# Mutating a minibinder against DarP

The target was the dual-action ribosomal maturation protein DarP from Gammaproteobacteria.

Target sequence: MVRPRNVNRTKQKKETPDWEQEEFESRTDIKKAAQAVTDLGEQMSEYSPSTLKTFNLPDELLKAILLLKEMRNGPAIKRQKLYIGKYLRKNEDLITQIKQRLFEIEQKSKQQAVHFHRLEKWRDRLVSEGDEALNEFMALYTHADRTQLRQWIRNAQKEAEQNKPPKSYRAIFQYLKGLEW

Starting binder sequence: MKKKDKEKKYNKEWLEAKIESKEEKLEYLLKQFDLLVDLFNGSVKTAIKNGKNGKISEEEIELIKSLLKFIQENREQIIEVIKEIAELRKKIQ

Predicted starting complex, target first:
Amino acid sequence: MVRPRNVNRTKQKKETPDWEQEEFESRTDIKKAAQAVTDLGEQMSEYSPSTLKTFNLPDELLKAILLLKEMRNGPAIKRQKLYIGKYLRKNEDLITQIKQRLFEIEQKSKQQAVHFHRLEKWRDRLVSEGDEALNEFMALYTHADRTQLRQWIRNAQKEAEQNKPPKSYRAIFQYLKGLEW
Amino acid sequence: MKKKDKEKKYNKEWLEAKIESKEEKLEYLLKQFDLLVDLFNGSVKTAIKNGKNGKISEEEIELIKSLLKFIQENREQIIEVIKEIAELRKKIQ
């Protein structure tokens, strides 16, 4: 006599041996991708030391990655990679911080190109348009030093008319570059 | 004929000052290029290793695509700045 309950346990055989392994491997790949864009520790070991220092990593982790870069023994390399991976998985906030740092690097590159162009445009507008551009600039950037900028603008205009070295013209650009935008 | 003496009297030092600000931009762009290339190379090396194991994740591909896009944008800006500097140097000589 066939027992129905035994059939229920039997129907899970495919999931346990092959079907479950196949799905488990897929979930493992997704989980690794979700925690890091791959094996984040291995990716970081491919970065230069100067790049790694921009991530502000805990000293333990930074030293572990730098040590990995110098290893030549295959079994030791595998153990070190496992250690770094465990460290990262136990510190999920750290993984988020590293991904945020990568995003910030990409954002900064975009913003800086636009920023330098804006600095040059403002410098040239301030010198060519004088108080009209200065009033517009001060309306947008209220923390700037109006008195200093006006002095430099007037001096730069005089320097141009008299063919003098562009001391104030250079000073305007350096001031704008140091300003909080 | 209108006189353009002021335009024809390009003060070498004034043109050099304009070049200086562009050289500062170029220096920054080159530093960012090095950083982006380093990140790209590391990401590609990892993807190659994962490809030998038969699987590359979609997130790996998207990261590589993003880095390549930013490298291309950075390169375009570098080239533009180089052209601007070259045009200004022509006015000196």
């Amino acid at each position: 006599m066939v027992r129905p309950r035994n059939v229920n346990r039997t129907k899970q055989k495919k999931e346990t041996p092959d079907w479950e392994q196949e799905e488990f491997e897929s979930r493992t790949d997704i989980k690794k991708a979700a925690q890091a864009v791959t094996d984040l520790g291995e990716q970081m070991s491919e970065y230069s030391p100067s790049t790694l220092k921009t991530f502000n990593l805990p000293d333990e982790l930074l030293k572990a990655i730098l040590l990995l870069k110098e290893m030549r023994n295959g079994p030791a390399i595998k153990r070190q990679k496992l250690y770094i991976g465990k460290y990262l998985r136990k510190n999920e906030d750290l993984i988020t911080q590293i991904k945020q740092r990568l995003f910030e690097i990409e954002q900064k590159s975009k913003q800086q190109a636009v920023h330098f162009h804006r600095l040059e445009k403002w410098r040239d507008r301030l010198v060519s348009e004088g108080d009209e551009a200065l009033n517009e600039f001060m309306a947008l950037y209220t923390h700037a030093d109006r008195t200093q900028l006006r002095q430099w603008i007037r001096n730069a205009q005089k320097e141009a008319e008299q063919n003098k070295p562009p001391k104030s013209y250079r000073a305007i650009f350096q001031y704008l570059k140091g300003l909080e935008w | 004929m209108k006189k353009k003496d002021k335009e024809k009297k390009y003060n070498k030092e004034w043109l050099e000052a304009k070049i200086e600000s562009k050289e500062e931009k170029l220096e920054y762009l080159l530093k960012q290029f090095d950083l982006l290339v380093d990140l790209f190379n590391g990401s590609v090396k990892t993807a190659i290793k994962n490809g030998k194991n038969g699987k590359i994740s979609e997130e790996e591909i998207e990261l590589i695509k993003s880095l390549l896009k930013f490298i291309q944008e950075n390169r375009e800006q570098i080239i533009e700045v180089i052209k601007e500097i070259a045009e200004l140097r022509k006015k000196i000589q």

All structures and binding effects described here were computed, not measured.

## Design 1: p.Glu7Lys and p.Phe70Ala

Together, p.Glu7Lys and p.Phe70Ala were predicted to boost binding over the starting design. On the binder's third helix, Phe70 had rested against target Glu106 and Lys110, whereas Ala70 touched only Glu106. Binder position 7, in a loop, made no lasting contact in either form.

Elsewhere, binder Leu36 and Leu39 reached target Ile105 and Phe55, respectively, and binder Ser66 gained a hydrogen bond to target Glu106, although binder Lys45 lost its salt bridge to target Glu46. Removing the bulky ring may have let the helices settle closer. This design became the reference, the best so far and the base for further mutations.

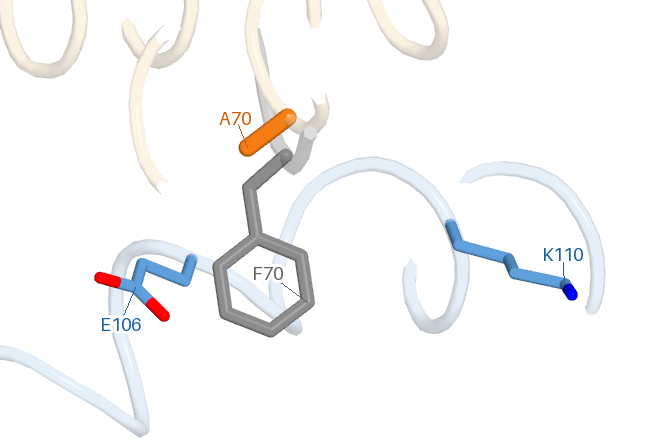
The binder's p.Phe70Ala beside target Glu106 and Lys110, with the old side chain in gray, the new one in orange and target residues in blue. Only one of the repeated predictions is pictured each time, with dashes for its possible hydrogen bonds; some don't hold up in repeat predictions, and the text doesn't count them.

## Design 2: p.Asp38His and p.Glu62Tyr

The design with p.Asp38His and p.Glu62Tyr was predicted to bind about as well as the reference, which stayed in place. On the binder's second helix, Asp38 had formed hydrogen bonds with the side chains of target Ser48 and Thr51 and the backbone of Ser48. Histidine kept only the backbone bond but lay against Thr51, while binder Leu39 lost some packing. Binder position 62 had no stable partner before or after.

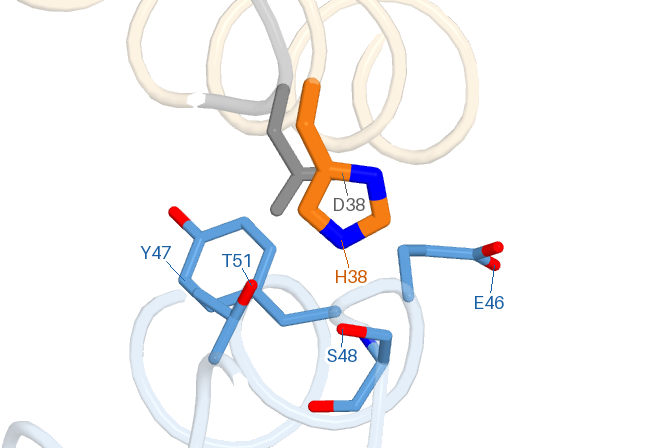
The p.Asp38His mutation with target Glu46, Tyr47, Ser48 and Thr51.

## Design 3: p.Tyr10Thr and p.Ala17Glu

With p.Tyr10Thr and p.Ala17Glu, the design was expected to be a far weaker binder and was dropped. Binder Tyr10 had made no consistent contact, but Ala17 had nestled against target Pro166, Tyr169 and Arg170. A longer, charged side chain may not have fitted there. However, the variant could not be placed reliably on the target, and neither mutation was tried alone.

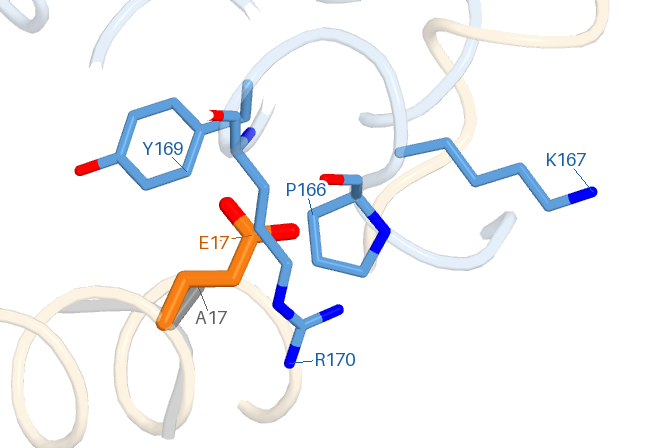
The p.Ala17Glu variant laid onto the earlier design's pose, with target Pro166, Lys167, Tyr169 and Arg170.

## Design 4: p.Glu24Ser and p.Lys25Asn

Combining p.Glu24Ser with p.Lys25Asn left predicted binding about the same, and neither was kept. Binder Glu24 had made a salt bridge to target Lys177 and a hydrogen bond to target Gln174; serine offered just a hydrogen bond to Lys177. Binder Asn25 still touched target Phe116 but no longer reached Ala113. Shorter polar side chains thus seemed tolerable at these positions.

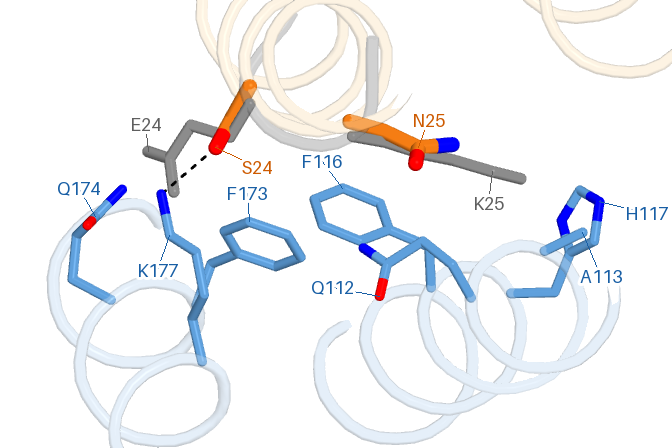
The p.Glu24Ser and p.Lys25Asn mutations with target residues including Ala113, Phe116, Gln174 and Lys177.

## Design 5: p.Ser21Thr

On its own, p.Ser21Thr was predicted neither to boost nor to diminish binding. Threonine, which shares serine's hydroxyl group, preserved the hydrogen bond to target Glu120 and the packing against Glu120 and Phe173. The hydrogen bond to target Arg123 disappeared at no evident cost, suggesting that it was dispensable. The reference retained Ser21.

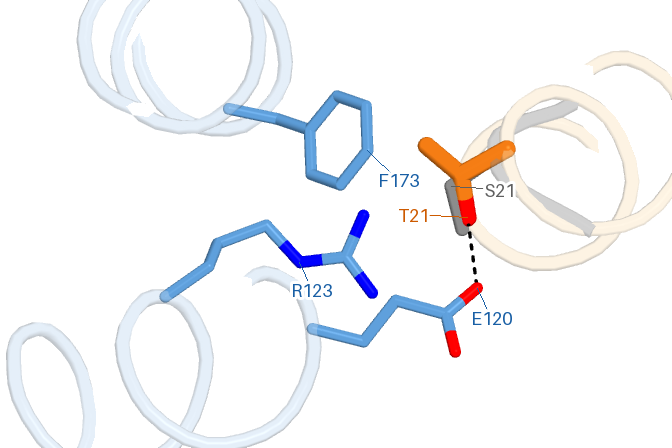
The p.Ser21Thr mutation among target Glu120, Arg123 and Phe173.

## Design 6: p.Gln32Ala

The p.Gln32Ala design was expected to be a comparable binder and was not adopted. Binder Gln32 had made a hydrogen bond to the backbone of target Ile105 and leaned on target Lys108. Alanine gave up both and touched target Ser109 instead. Either the glutamine contributed little, or the new contact made up for it.

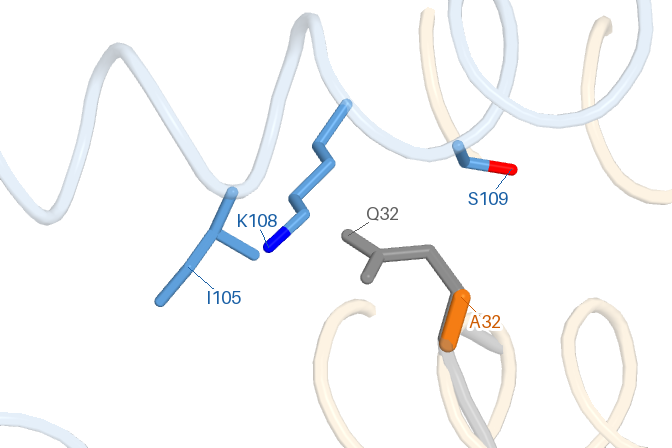
The p.Gln32Ala mutation with target Ile105, Lys108 and Ser109.

## Design 7: p.Glu20Tyr and p.Ser66His

The pair p.Glu20Tyr and p.Ser66His was predicted to diminish binding and was set aside. Binder Glu20 had lain along target Arg170 in a salt bridge, whereas the uncharged tyrosine only grazed Arg170 and Gln174. Binder His66 kept the hydrogen bond to target Glu106 and added packing there, while binder Leu67 lost its own contact with that residue. The broken charge pair was a plausible cause, though the histidine could not be ruled out.

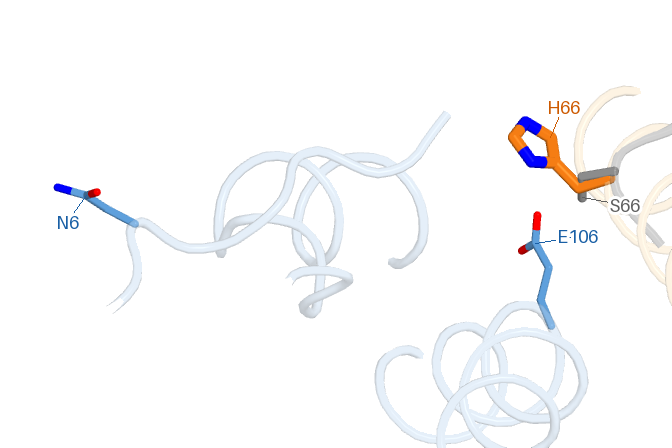
The p.Ser66His mutation with target Asn6 and Glu106.

## Design 8: p.Glu62Lys

Reversing a charge with p.Glu62Lys made no appreciable difference to predicted binding. Neither side chain engaged the target consistently, just as tyrosine had not in design 2. Binder position 62 appeared to lie outside the working interface, and it remained glutamate.

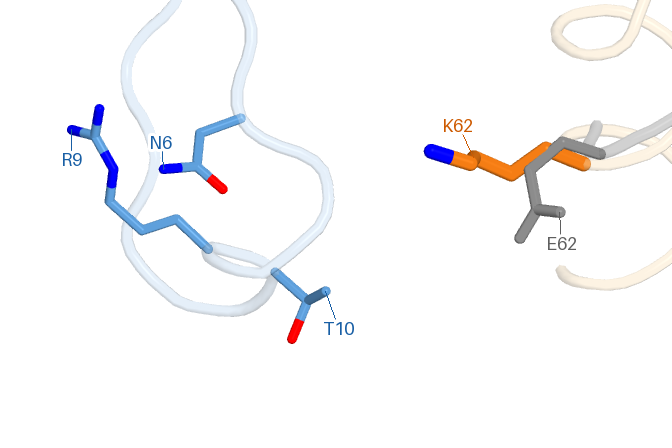
The p.Glu62Lys mutation with target Asn6, Arg9 and Thr10.

## Design 9: p.Leu29Ala and p.Ser43Glu

A design carrying p.Leu29Ala and p.Ser43Glu was predicted to bind worse, so the reference stood. Binder Leu29 had sat against target Ser109, but alanine merely brushed target Gln112. Binder Glu43 kept serine's hydrogen bond to target Tyr47 and added another to target Gln43. Meanwhile, binder Leu36 shifted from target Ile105 to Ser109, and binder Asp38 and Ala70 lost packing. Either mutation could have disturbed how the long second helix was seated.

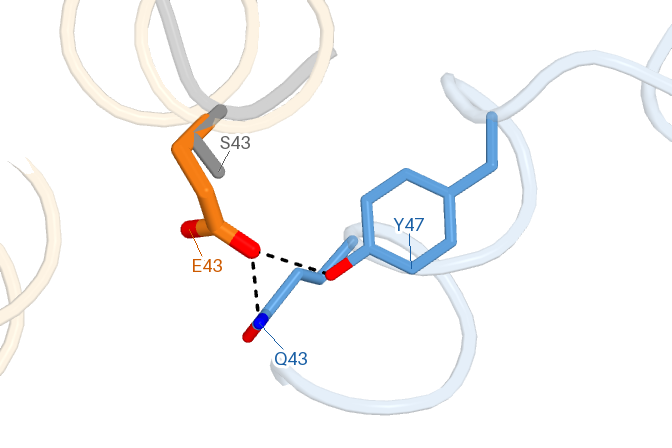
The p.Ser43Glu mutation beside target Gln43 and Tyr47.

## Design 10: p.Lys7Glu

The reversion p.Lys7Glu was predicted to leave binding essentially unchanged. Once again, this binder loop position had no regular partner on the target. Because the design differed from the start only by p.Phe70Ala, it pointed to that mutation as the source of the gain in design 1. Lys7 stayed in the reference as an apparent passenger.

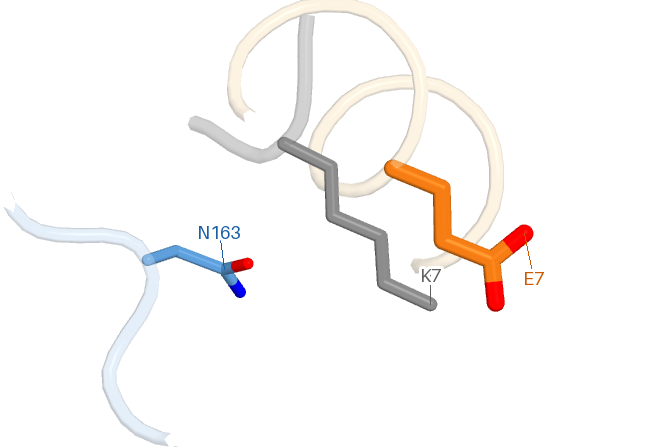
The p.Lys7Glu mutation with target Asn163.

## Design 11: p.Leu29Asn and p.Ala70Tyr

Introducing p.Leu29Asn and p.Ala70Tyr was expected to give a weaker binder, and both were discarded. Binder Asn29 lost leucine's contact with target Ser109. Binder Tyr70 still touched target Glu106, but the contact between binder Leu39 and target Phe55, gained in design 1, vanished. Losing the leucine and restoring a large ring were both credible explanations.

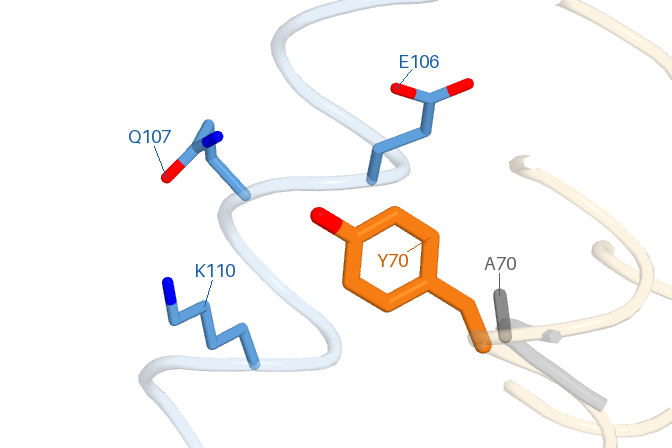
The p.Ala70Tyr mutation with target Glu106, Gln107 and Lys110.

## Design 12: p.Lys25Leu

The p.Lys25Leu design was predicted to bind better and became the reference. Binder Lys25 had contacted target Ala113 and Phe116 without forming a salt bridge. Leucine kept both contacts and also reached target Gln112. A methyl group and an aromatic ring make a nonpolar patch, which probably suited leucine better than charged lysine or the polar asparagine of design 4. The gain came despite the loss of binder Ser21's hydrogen bond to target Arg123.

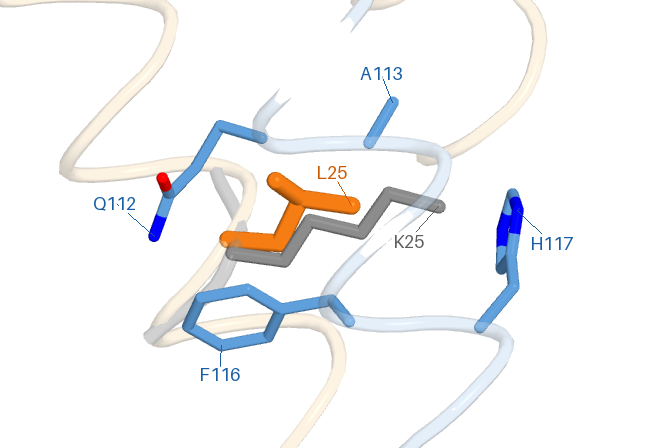
The p.Lys25Leu mutation with target Gln112, Ala113, Phe116 and His117.

## Design 13: p.Thr46His and p.Ala70Asn

Against the new reference, p.Thr46His with p.Ala70Asn was predicted to diminish binding, and neither was retained. Binder Thr46 had touched only target Gln43; histidine also reached target Glu42 and hydrogen-bonded to target Asp39. Binder Asn70 added a hydrogen bond to target Glu106.

However, binder Leu39 parted from target Phe55, as it had with Tyr70, and binder Glu59 lost a salt bridge to target Lys99. The larger side chains may have gained local contacts at the expense of the overall fit.

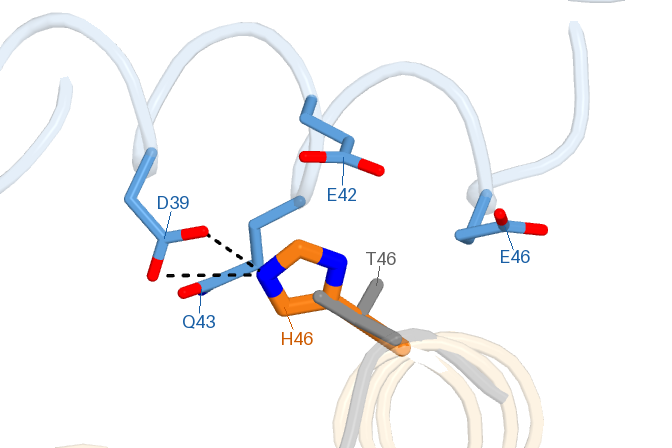
The p.Thr46His mutation with target Asp39, Glu42, Gln43 and Glu46.

## Design 14: p.Tyr10Gly and p.Thr46Ser

Predicted binding held roughly level with p.Tyr10Gly and p.Thr46Ser, so the reference was unchanged. Binder Tyr10 had by now been resting on target Asn163, which glycine hardly reached. Binder Ser46 stayed against target Gln43 and added a hydrogen bond to its backbone. Neither the tyrosine ring nor threonine's methyl group seemed essential.

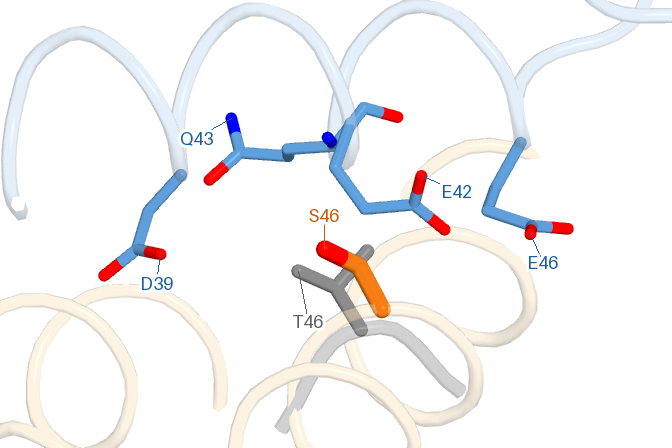
The p.Thr46Ser mutation with target Asp39, Glu42, Gln43 and Glu46.

## Design 15: p.Lys45Glu

With p.Lys45Glu, the design was expected to be a similar binder and was not carried forward. Both side chains lay against target Glu46. Adjacent acids might repel, but binder Lys45 had no salt bridge there to lose, and flexible side chains can hold their charges apart. The salt bridge from binder Glu59 to target Lys99 also disappeared without an evident penalty.

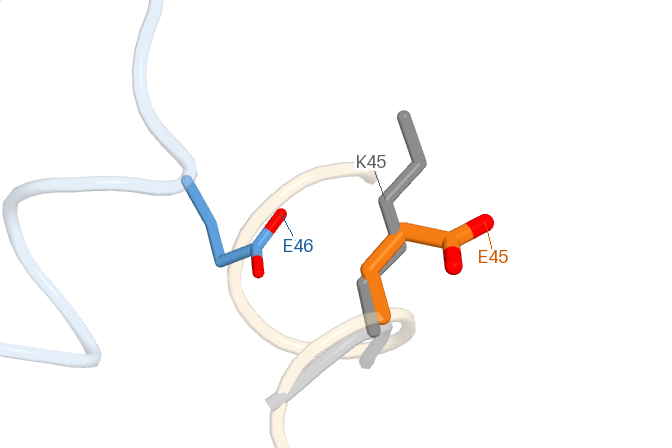
The p.Lys45Glu mutation beside target Glu46.

## Design 16: p.Leu29Val

The single mutation p.Leu29Val was predicted to diminish binding sharply and was rejected. Valine did not maintain leucine's contact with target Ser109, and binder Ser21 lost its packing against target Glu120. Valine is shorter and branches next to the backbone, which helices accommodate less well, so both reach and helix shape may have mattered. The contacts alone did not explain so large a drop. Still, the result supported a role for the loss of Leu29 in designs 9 and 11.

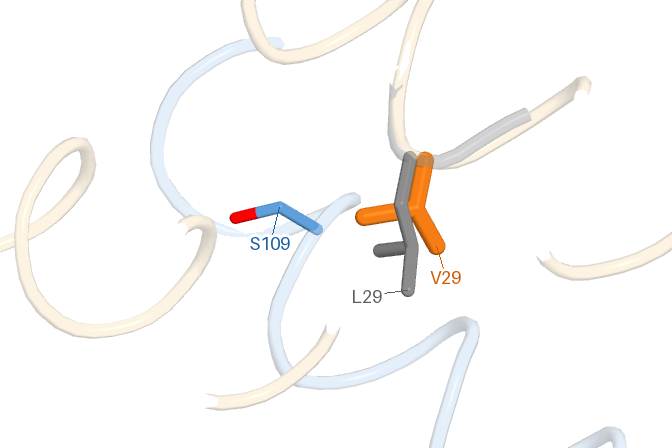
The p.Leu29Val mutation with target Ser109.

## Design 17: p.Tyr10Phe and p.Gln32Tyr

The design combining p.Tyr10Phe and p.Gln32Tyr was predicted to bind worse and did not replace the reference. Binder Phe10 touched target Ala160 as well as Asn163. Binder Tyr32 gave up the hydrogen bond to the backbone of target Ile105, spreading across target Lys108, Ser109 and Gln112 and hydrogen-bonding to Gln112. Alanine had lost the same backbone bond harmlessly, so the ring's bulk was a likelier cause, although the two mutations were not separated.

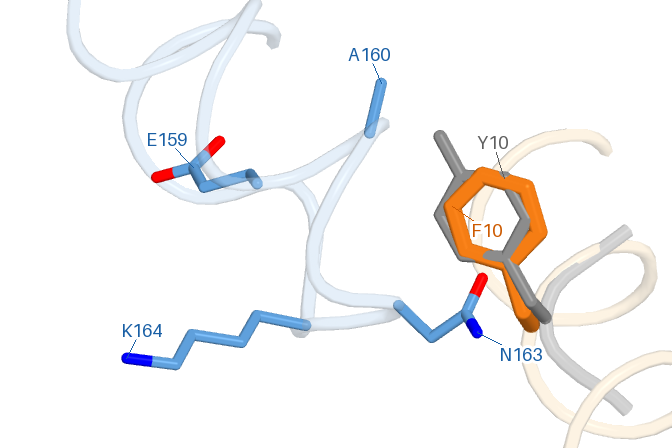
The p.Tyr10Phe mutation with target Glu159, Ala160, Asn163 and Lys164.

## The final design: p.Glu7Lys, p.Lys25Leu and p.Phe70Ala

Design 12 was the best overall and was expected to be a far stronger binder than the starting design, with a confidently modelled interface.

Final binder sequence: MKKKDKKKKYNKEWLEAKIESKEELLEYLLKQFDLLVDLFNGSVKTAIKNGKNGKISEEEIELIKSLLKAIQENREQIIEVIKEIAELRKKIQ

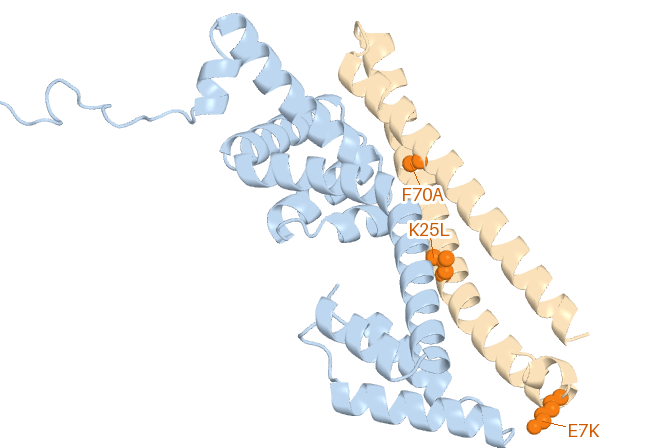
The whole final complex, with the target in pale blue, the binder in pale orange and the side chains that differ from the start as orange spheres.

## What the predictions favored against DarP

The binder's second helix carried most of the modelled interface. At one end, binder Trp14 and Ala17 sat against the target surface around Tyr169, while binder Lys18, Glu20 and Lys22 paired with the opposite charges of target Asp124, Arg170 and Glu120. Farther along, binder Leu35, Leu36 and Leu39 gathered around target Ile105. Of these binder residues, only Ala17 and Glu20 were mutated, each alongside another change, and the results tentatively favored a small side chain at 17 and an acid at 20.

The clearest preferences in the binder were a nonpolar leucine at 25, facing target Ala113 and Phe116; leucine at 29, reaching target Ser109; and a small alanine at 70, beside target Glu106. Binder positions 7, 45 and 62 tolerated charge reversal, and 21, 24, 38 and 46 each accepted another polar side chain.

The predictions argued against shortening binder Leu29 or placing a large ring at 70 and, less certainly, against adding bulk at 17, 32 or 46. They favored side chains that matched the space and polarity available, since extra hydrogen bonds did not reliably improve predicted binding.